Mutating an antibody against ribosomal protein uL23

A lysine near the C-terminus of mammalian large ribosomal subunit protein uL23 marks this site: both chains of the starting antibody Fv reach it. The structures and effects described here come from computation, so they are plausible but untested by experiment.

Target: MFRRQKEKTGLEALYLGNSKWKSAPRRNKLDHYAIIKFPLTTESAMKKIEDNNTLVFIVDVQANKHQITQAVKKLYDMDVAKVNTLIRPDEEKQAYVQLAPDYDALDVANKIGII

Starting antibody: VH: QVQLPESGPRLVKPSETLSLTCSVSGELVDIGNNLYTWIRQHPGKGLEWIGNIGALGYTNYSPSLKTRLTISIDTSKNQFYLRLNSATAADTAVYYCARIKNKFGRGSSSDRKEIVWGQGTTVTVSS VL: DIVMTQSPLSLPVTPGEPASISCRSSQSLQLRNGNNDLDWYLQKPGQSPQLLIYLASNRSSGVPDRFSGSGSGTYFTLKISRVEAEDVGVYYCMQSLRRPYTFGQGTKVEIK

Folding the sequences together gives this model.
């Protein structure tokens, strides 16, 4: 199980870990969870939300920027201005998803439960 | 039509764990778009937000309850849960589950919010 | 915590007349995009709360147009243009800007 900024998440979510992203029969509406794994809420990720209108996610290492953009649009029904990615030392892919200017990333983060 | 019936024991002894289940019917659980929320109402008092789970499994808890509180979700059962350890008489309340859906339109004036509440279940903590 | 203060706490009304409830927050509820994270709920006797107004001024689906919300920053108002018998219950404002999300004390609206 990949650990987030805070050690504590929902017990059932943590118990199920990445396995709930593999649960194909109940995932028709949730197919984009195969690409977007979980948000980061580290201090630096919070700074990106506040300063750069940007949400930070751990994503499928094989996802390209277009796939990440489409996944965010499908999950949250909002426009993405730009995506940048990097590969972390632990070999996970980290995505910086900058929202279009007419969205407020801090508000979005609050409303989707990141913060 | 979406419904969120709460279930669980109506009487809890002090020091035991208060455990409730919210069963989601009429739609599949969607932890990307939806916040699955617990709210309570003490006797003769107003509403108190307890916490939620959403954002790909990320949880947020009321600071006053955080050390005793666990909210979790099981997508295969289409249910989410409340566990409140070390119950006291002060935890006696009507407990509601709710599902909040936020949609982000183009421009701030197009934002939409929808909420579905459960019917509420009364939990009494006493010896 | 953001404290939400409602006024009045009790509001006897005559059917057909207007009614107004105010809500004040201890901090601004305004976001950078201009929205205010302020909701209004009605809890009718024996029922769960129901959403009337979200983001200060938007009516929830199915809510009659006699309900309107206004305000920004720290002061908000819910108005009912002509009260009907079905409008009785306790009205709550709620902020969802900062956790913990907090409710006002409630305003009990009843027919006099």
């Amino acid at each position: 199980m990949f650990r987030r900024q805070k050690e504590k998440t929902g017990l059932e979510a943590l118990y199920l870990g990445n396995s709930k992203w593999k649960s194909a029969p109940r995932r028709n509406k949730l197919d984009h969870y195969a690409i977007i794994k979980f948000p980061l809420t580290t201090e630096s990720a919070m700074k990106k939300i506040e300063d750069n209108n940007t949400l930070v996610f751990i994503v499928d290492v094989q996802a390209n920027k277009h796939q990440i953009t489409q996944a965010v649009k499908k999950l949250y029904d909002m426009d993405v201005a730009k995506v940048n990615t990097l590969i972390r030392p632990d070999e996970e892919k980290q995505a910086y998803v900058q929202l279009a200017p007419d969205y407020d990333a801090l508000d979005v983060a609050n409303k989707i439960g990141i913060i | 039509q979406v419904q969120l019936p709460e279930s669980g024991p109506r009487l809890v002894k002090p020091s035991e764990t208060l455990s409730l289940t919210c069963s989601v019917s009429g739609e599949l659980v969607d932890i990307g778009n939806n916040l699955y929320t617990w709210i309570r109402q003490h006797p003769g008092k107003g509403l108190e937000w307890i916490g939620n789970i959403g954002a790909l499994g990320y949880t947020n808890y009321s600071p006053s309850l955080k050390t005793r509180l666990t909210i979790s979700i099981d997508t295969s059962k289409n249910q989410f849960y409340l566990r409140l350890n070390s119950a006291t008489a002060a935890d006696t309340a009507v407990y509601y589950c709710a599902r909040i859906k936020n949609k982000f339109g183009r421009g701030s004036s197009s934002d939409r919010k929808e909420i579905v509440w459960g019917q509420g279940t009364t939990v009494t903590v006493s010896s | 915590d953001i404290v939400m203060t409602q006024s009045p706490l009790s509001l006897p009304v005559t059917p057909g007349e207007p009614a107004s409830i105010s809500c004040r927050s201890s901090q601004s509820l305004q976001l950078r995009n201009g929205n205010n994270d302020l909701d209004w709920y009605l809890q009718k006797p024996g029922q769960s709360p129901q959403l009337l107004i979200y983001l200060a001024s938007n009516r929830s689906s199915g809510v009659p147009d006699r309900f309107s919300g206004s305000g920004s920053g720290t002061y908000f108002t819910l108005k009912i243009s002509r009260v009907e018998a079905e409008d009785v219950g306790v009205y709550y404002c709620m902020q969802s800007l900062r956790r913990p999300y907090t409710f006002g004390q409630g305003t009990k609206v009843e027919i006099k």

Numbering is sequential along each chain. Residues without a heavy-chain or light-chain label belong to the target.

Round 1. What follows from light-chain R32K and S96R? The CDR-L1 arginine grazes Glu50 and Asp104, and the CDR-L3 serine's backbone hydrogen-bonds to Asn110. Prediction: Expected affinity is about the same, so the starting design remains the current lead. The lysine rests against Asp104 and the new arginine adds Lys111, but hydrogen bonds lost elsewhere may offset this.

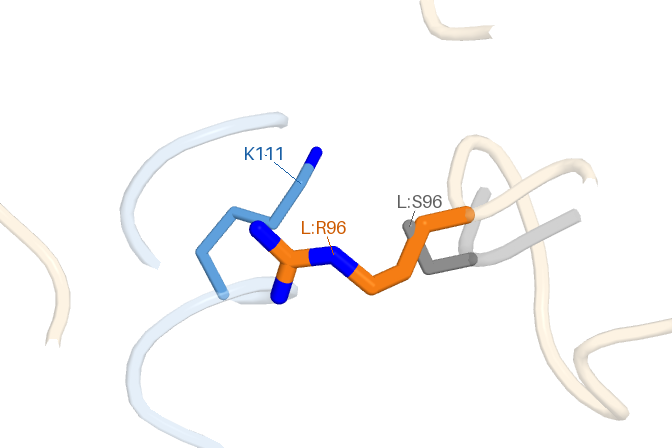
Light-chain S96R beside Lys111, with the old side chain gray, the new one orange and the target blue. Only one of the repeated predictions is pictured each time, with dashes for its possible hydrogen bonds; the description keeps to bonds found in a majority of the models.

Round 2. How do heavy-chain L56I and G105N fare? The CDR-H2 leucine lies against Tyr33, Phe38 and Pro39, while the CDR-H3 glycine brushes Tyr103. Prediction: The pair is expected to hurt and is dropped. The antibody shifts, but both positions keep their partners, leaving the loss unexplained.

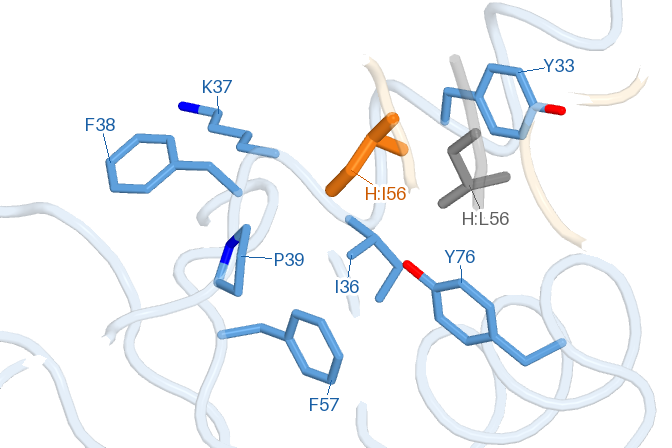
Heavy-chain L56I with Tyr33, Phe38 and Pro39.

Round 3. What about heavy-chain G54R and F104Y? The CDR-H2 glycine skims Ile112, and the CDR-H3 phenylalanine nestles among Met78, Tyr103, Val108, Lys111 and Ile112. Prediction: A large predicted loss rules them out. The antibody cannot be placed reliably, so its contacts are unknown. Arginine may lack room, or the added hydroxyl may suit the greasy pocket poorly.

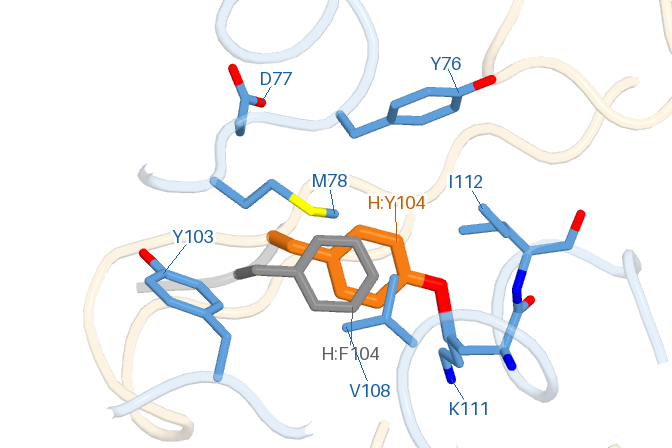
Heavy-chain F104Y with Met78, Tyr103, Val108 and Ile112.

Round 4. What do heavy-chain G32I and light-chain L55V do? The CDR-H1 glycine's backbone hydrogen-bonds to Tyr33, and the CDR-L2 leucine scarcely reaches Lys111. Prediction: Modelled affinity hardly moves, and the current lead stays. Isoleucine leans on Tyr33 and moves the backbone bond to Tyr76, apparently an even trade. Valine remains peripheral.

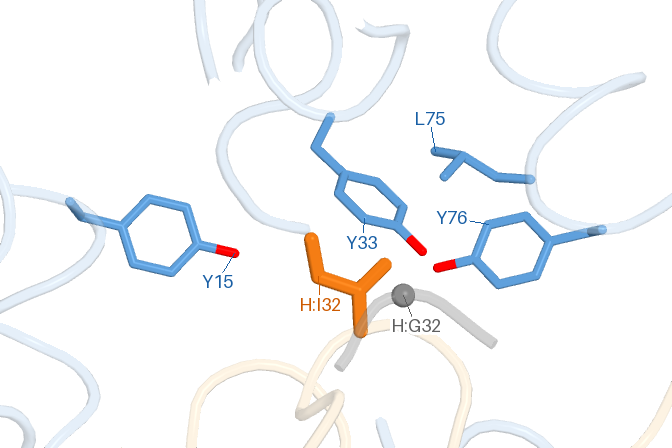
Heavy-chain G32I with Tyr33, Leu75 and Tyr76.

Round 5. How do heavy-chain G32D and R112N compare? They replace the same Tyr33-bonded glycine and a CDR-H3 arginine without lasting target contact. Prediction: Predicted affinity is lower, and neither is kept. Aspartate only brushes Leu75 and Tyr76, and asparagine finds no stable partner. The shifted antibody gains contacts around Tyr15, but lost packing on Tyr103 and Ile112 and a broken salt bridge to Asp79 probably cost more.

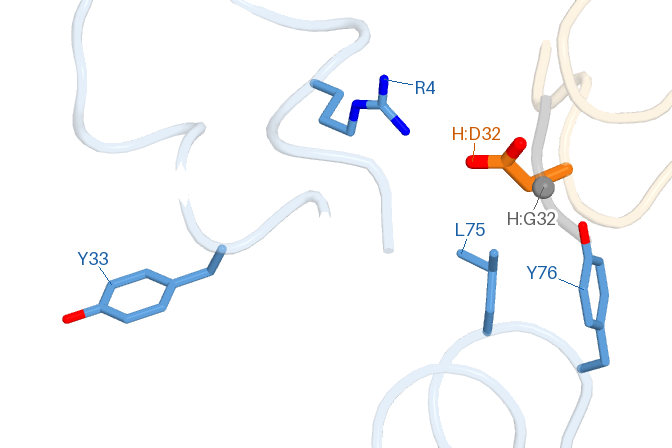
Heavy-chain G32D with Tyr33, Leu75 and Tyr76.

Round 6. What comes of heavy-chain N33L and L56F? The CDR-H1 asparagine hydrogen-bonds to the Leu75 backbone, and the leucine covers Tyr33, Phe38 and Pro39. Prediction: This design is predicted to bind far more tightly and becomes the current lead. The new leucine meets Tyr76 and bonds through its backbone to Tyr33, while phenylalanine extends the old patch to Lys37. Heavy-chain Gly32 and Phe104 also engage Tyr76. Broader nonpolar burial is a likely reason, though neither mutation is tested alone.

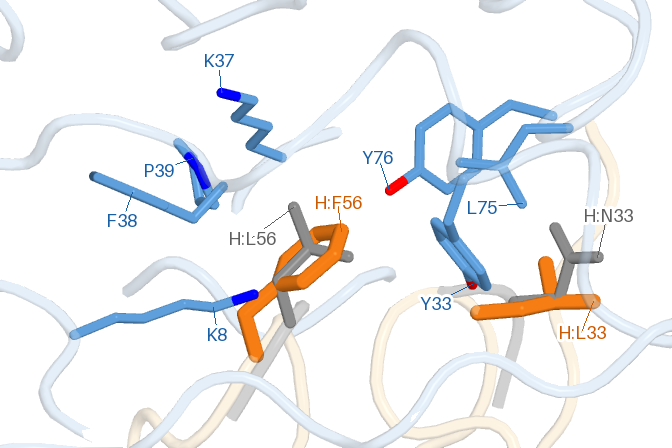
Heavy-chain L56F and N33L with Tyr33, Lys37, Phe38, Pro39 and Tyr76.

Round 7. What happens with heavy-chain L33Q and N60V? The leucine touches Tyr33 and Tyr76, and the CDR-H2 asparagine now hydrogen-bonds to the Ile115 backbone. Prediction: The designs roughly tie in computed affinity, so the current lead stands. Glutamine bonds to the Leu75 backbone and valine sits against Ile115. Both positions seem to accept either polar or nonpolar contacts.

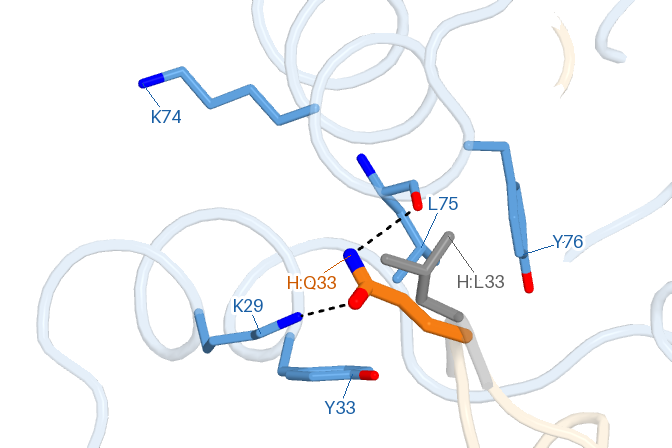
Heavy-chain L33Q with Tyr33, Leu75 and Tyr76.

Round 8. Where do heavy-chain Y61S and F104H take the design? The CDR-H2 tyrosine has no persistent target partner, while the phenylalanine fills its pocket, now including Tyr76. Prediction: The variant is far inferior by the score and is discarded. Serine stays disengaged, and histidine retains only Tyr103. Its smaller, more polar ring probably fits the pocket poorly.

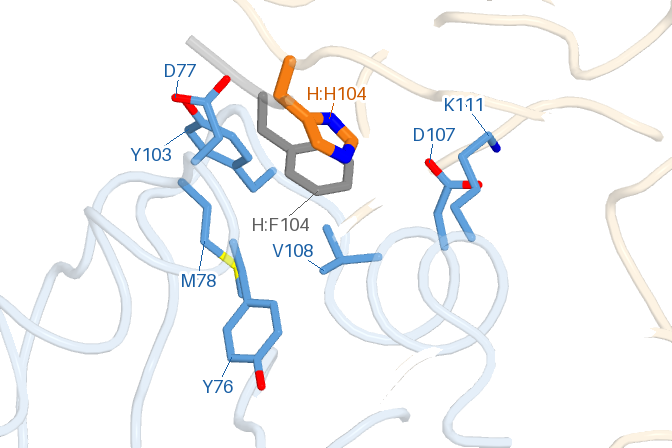
Heavy-chain F104H with Tyr76, Met78, Tyr103 and Val108.

Round 9. What is the effect of heavy-chain G32P and light-chain D37N? The glycine's backbone bonds to Tyr33 and Tyr76, and the CDR-L1 aspartate forms a salt bridge with Lys111 near the like-charged Asp107. Prediction: Little change is expected, and neither is adopted. Proline presses on Tyr76, while neighbouring contacts with Tyr33 disappear. Asparagine hydrogen-bonds to Asp107 and Lys111, so relief from repulsion may balance the losses.

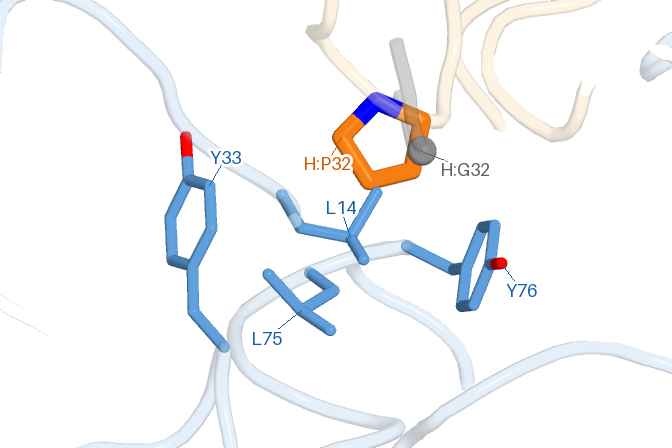
Heavy-chain G32P with Leu14, Tyr33, Leu75 and Tyr76.

Round 10. How does the design respond to heavy-chain L35H and G105N? The CDR-H1 leucine contacts Lys111 and Ile112, and the glycine's backbone now bonds to Asp77 and Tyr103. Prediction: It is predicted to bind far more weakly, so the current lead holds. Histidine keeps Ile112 and bonds to the Lys111 and Gly113 backbones, but asparagine loses the glycine's hydrogen bonds. A distorted loop or a buried polar ring could be responsible.

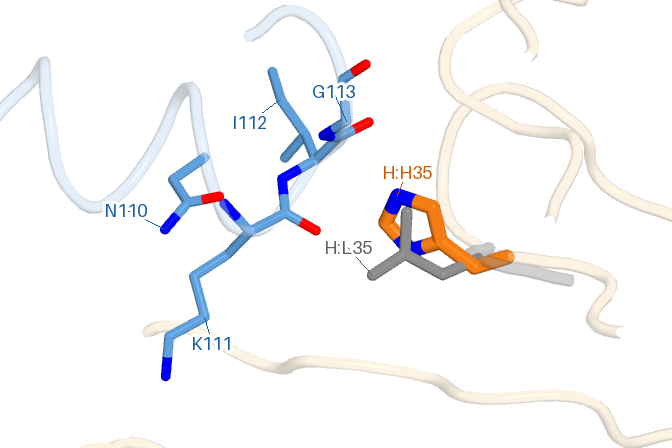
Heavy-chain L35H with Lys111, Ile112 and Gly113.

Round 11. What about heavy-chain Y58I and light-chain L31I? The CDR-H2 tyrosine lies on Pro39 and Thr41, bonding to the Pro39 backbone, and the CDR-L1 leucine touches Asp107. Prediction: A predicted gain makes this the current lead. The heavy-chain isoleucine meets Ile114, the light-chain one keeps Asp107, and light-chain Arg32 settles against Asp104. The hydrophobic match with Ile114 may contribute, as may the repositioned light-chain loop.

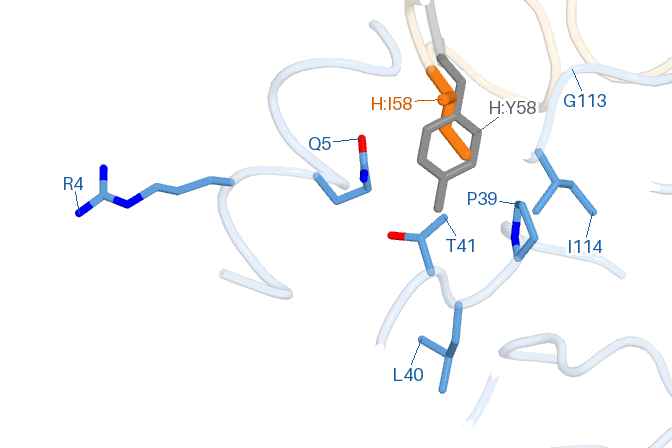
Heavy-chain Y58I with Pro39, Thr41 and Ile114.

Round 12. What do heavy-chain G32P and G105R do together? The first glycine's backbone bonds to Tyr76, the second's to Asp77 and Tyr103. Prediction: They are expected to hurt and are left behind. Proline touches Tyr33 and Tyr76, but its neighbours release Tyr33. Arginine keeps the Tyr103 bond and loses Asp77. Since proline is tolerated in round 9, suspicion falls on arginine, although the backgrounds differ.

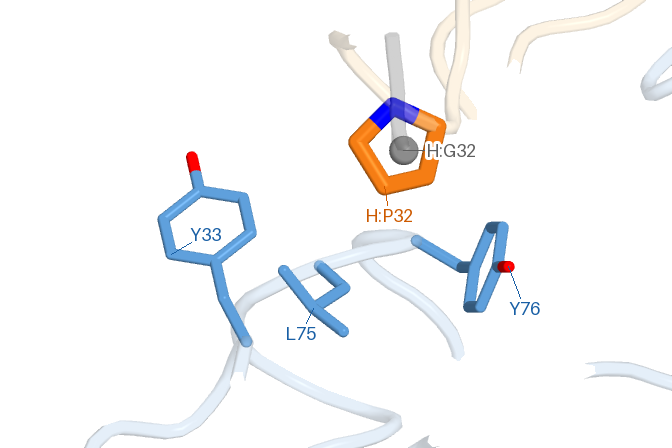
Heavy-chain G32P with Tyr33, Leu75 and Tyr76.

Round 13. How do heavy-chain F104V and light-chain R32E fare? The phenylalanine occupies its pocket, and the arginine hydrogen-bonds to Glu50, Asn53 and Asp104. Prediction: Predicted affinity is much lower, and both are rejected. Valine reaches only Tyr103 and Val108, while glutamate puts negative charge beside Asp104. An underfilled pocket and charge repulsion are both plausible causes.

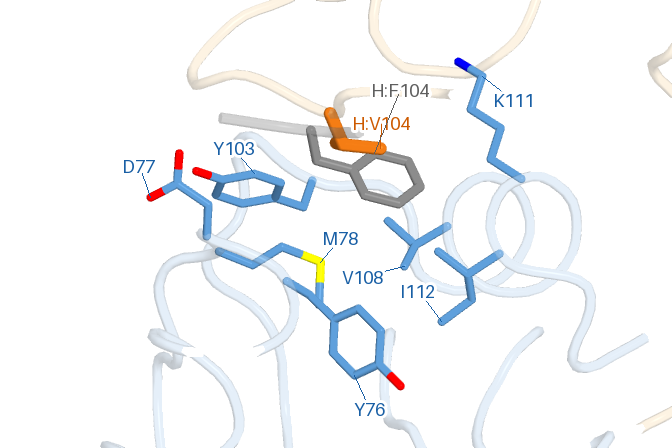
Heavy-chain F104V with Tyr76, Met78, Tyr103 and Val108.

Round 14. What follows from heavy-chain D111A and light-chain N33T? The CDR-H3 aspartate has no consistent target contact, and the CDR-L1 asparagine grazes Asp102 and Asp104. Prediction: The pair is expected to help and joins the current lead. Alanine remains out of steady contact, while threonine fits against Asp102, Tyr103 and Asp104, and CDR-H3 gains contacts with Asp77. Closer packing, less negative charge near an acidic surface, or both may account for the gain.

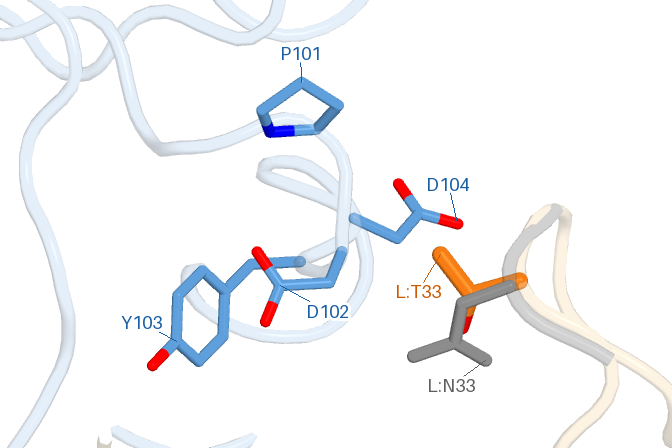
Light-chain N33T with Pro101, Asp102, Tyr103 and Asp104.

The best design overall comes from round 14 and is predicted to bind far more tightly than the start. It carries heavy-chain N33L, L56F, Y58I and D111A, with light-chain L31I and N33T.

Final antibody: VH: QVQLPESGPRLVKPSETLSLTCSVSGELVDIGLNLYTWIRQHPGKGLEWIGNIGAFGITNYSPSLKTRLTISIDTSKNQFYLRLNSATAADTAVYYCARIKNKFGRGSSSARKEIVWGQGTTVTVSS VL: DIVMTQSPLSLPVTPGEPASISCRSSQSLQIRTGNNDLDWYLQKPGQSPQLLIYLASNRSSGVPDRFSGSGSGTYFTLKISRVEAEDVGVYYCMQSLRRPYTFGQGTKVEIK

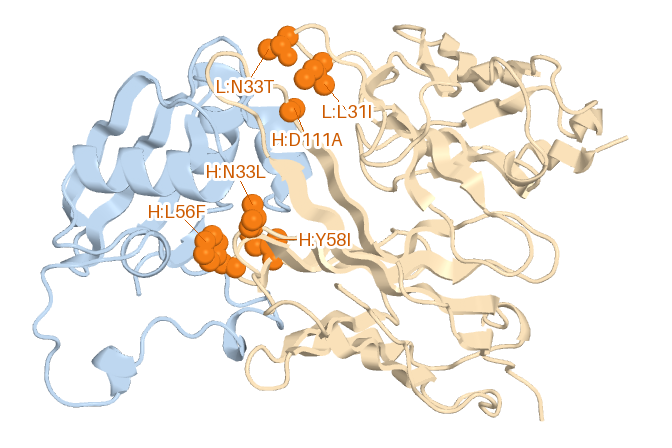
The final complex, with the target pale blue, the antibody pale orange and side chains that differ from the start as orange spheres.

What does this target want from a binder? The predictions favor heavy-chain Phe104 in the pocket formed by Tyr76, Met78, Tyr103, Val108, Lys111 and Ile112, with heavy-chain Gly105 bonding to the Asp77 backbone. They also favor nonpolar side chains nearby: heavy-chain Phe56 on the patch from Tyr33 to Pro39, heavy-chain Leu35 on Ile112 and heavy-chain Ile58 on Ile114. Heavy-chain Leu33 suits Tyr76, though glutamine appears acceptable. On the polar side, light-chain Arg32 and Thr33 meet the acidic stretch around Asp104, light-chain Asp37 pairs with Lys111, and CDR-L3 hydrogen-bonds to Asn110.

Because every mutation comes with a partner, individual preferences remain inferences. Within that limit, the predictions argue against replacing heavy-chain Phe104 or Gly105, and against acidic side chains at position 32 of either antibody chain.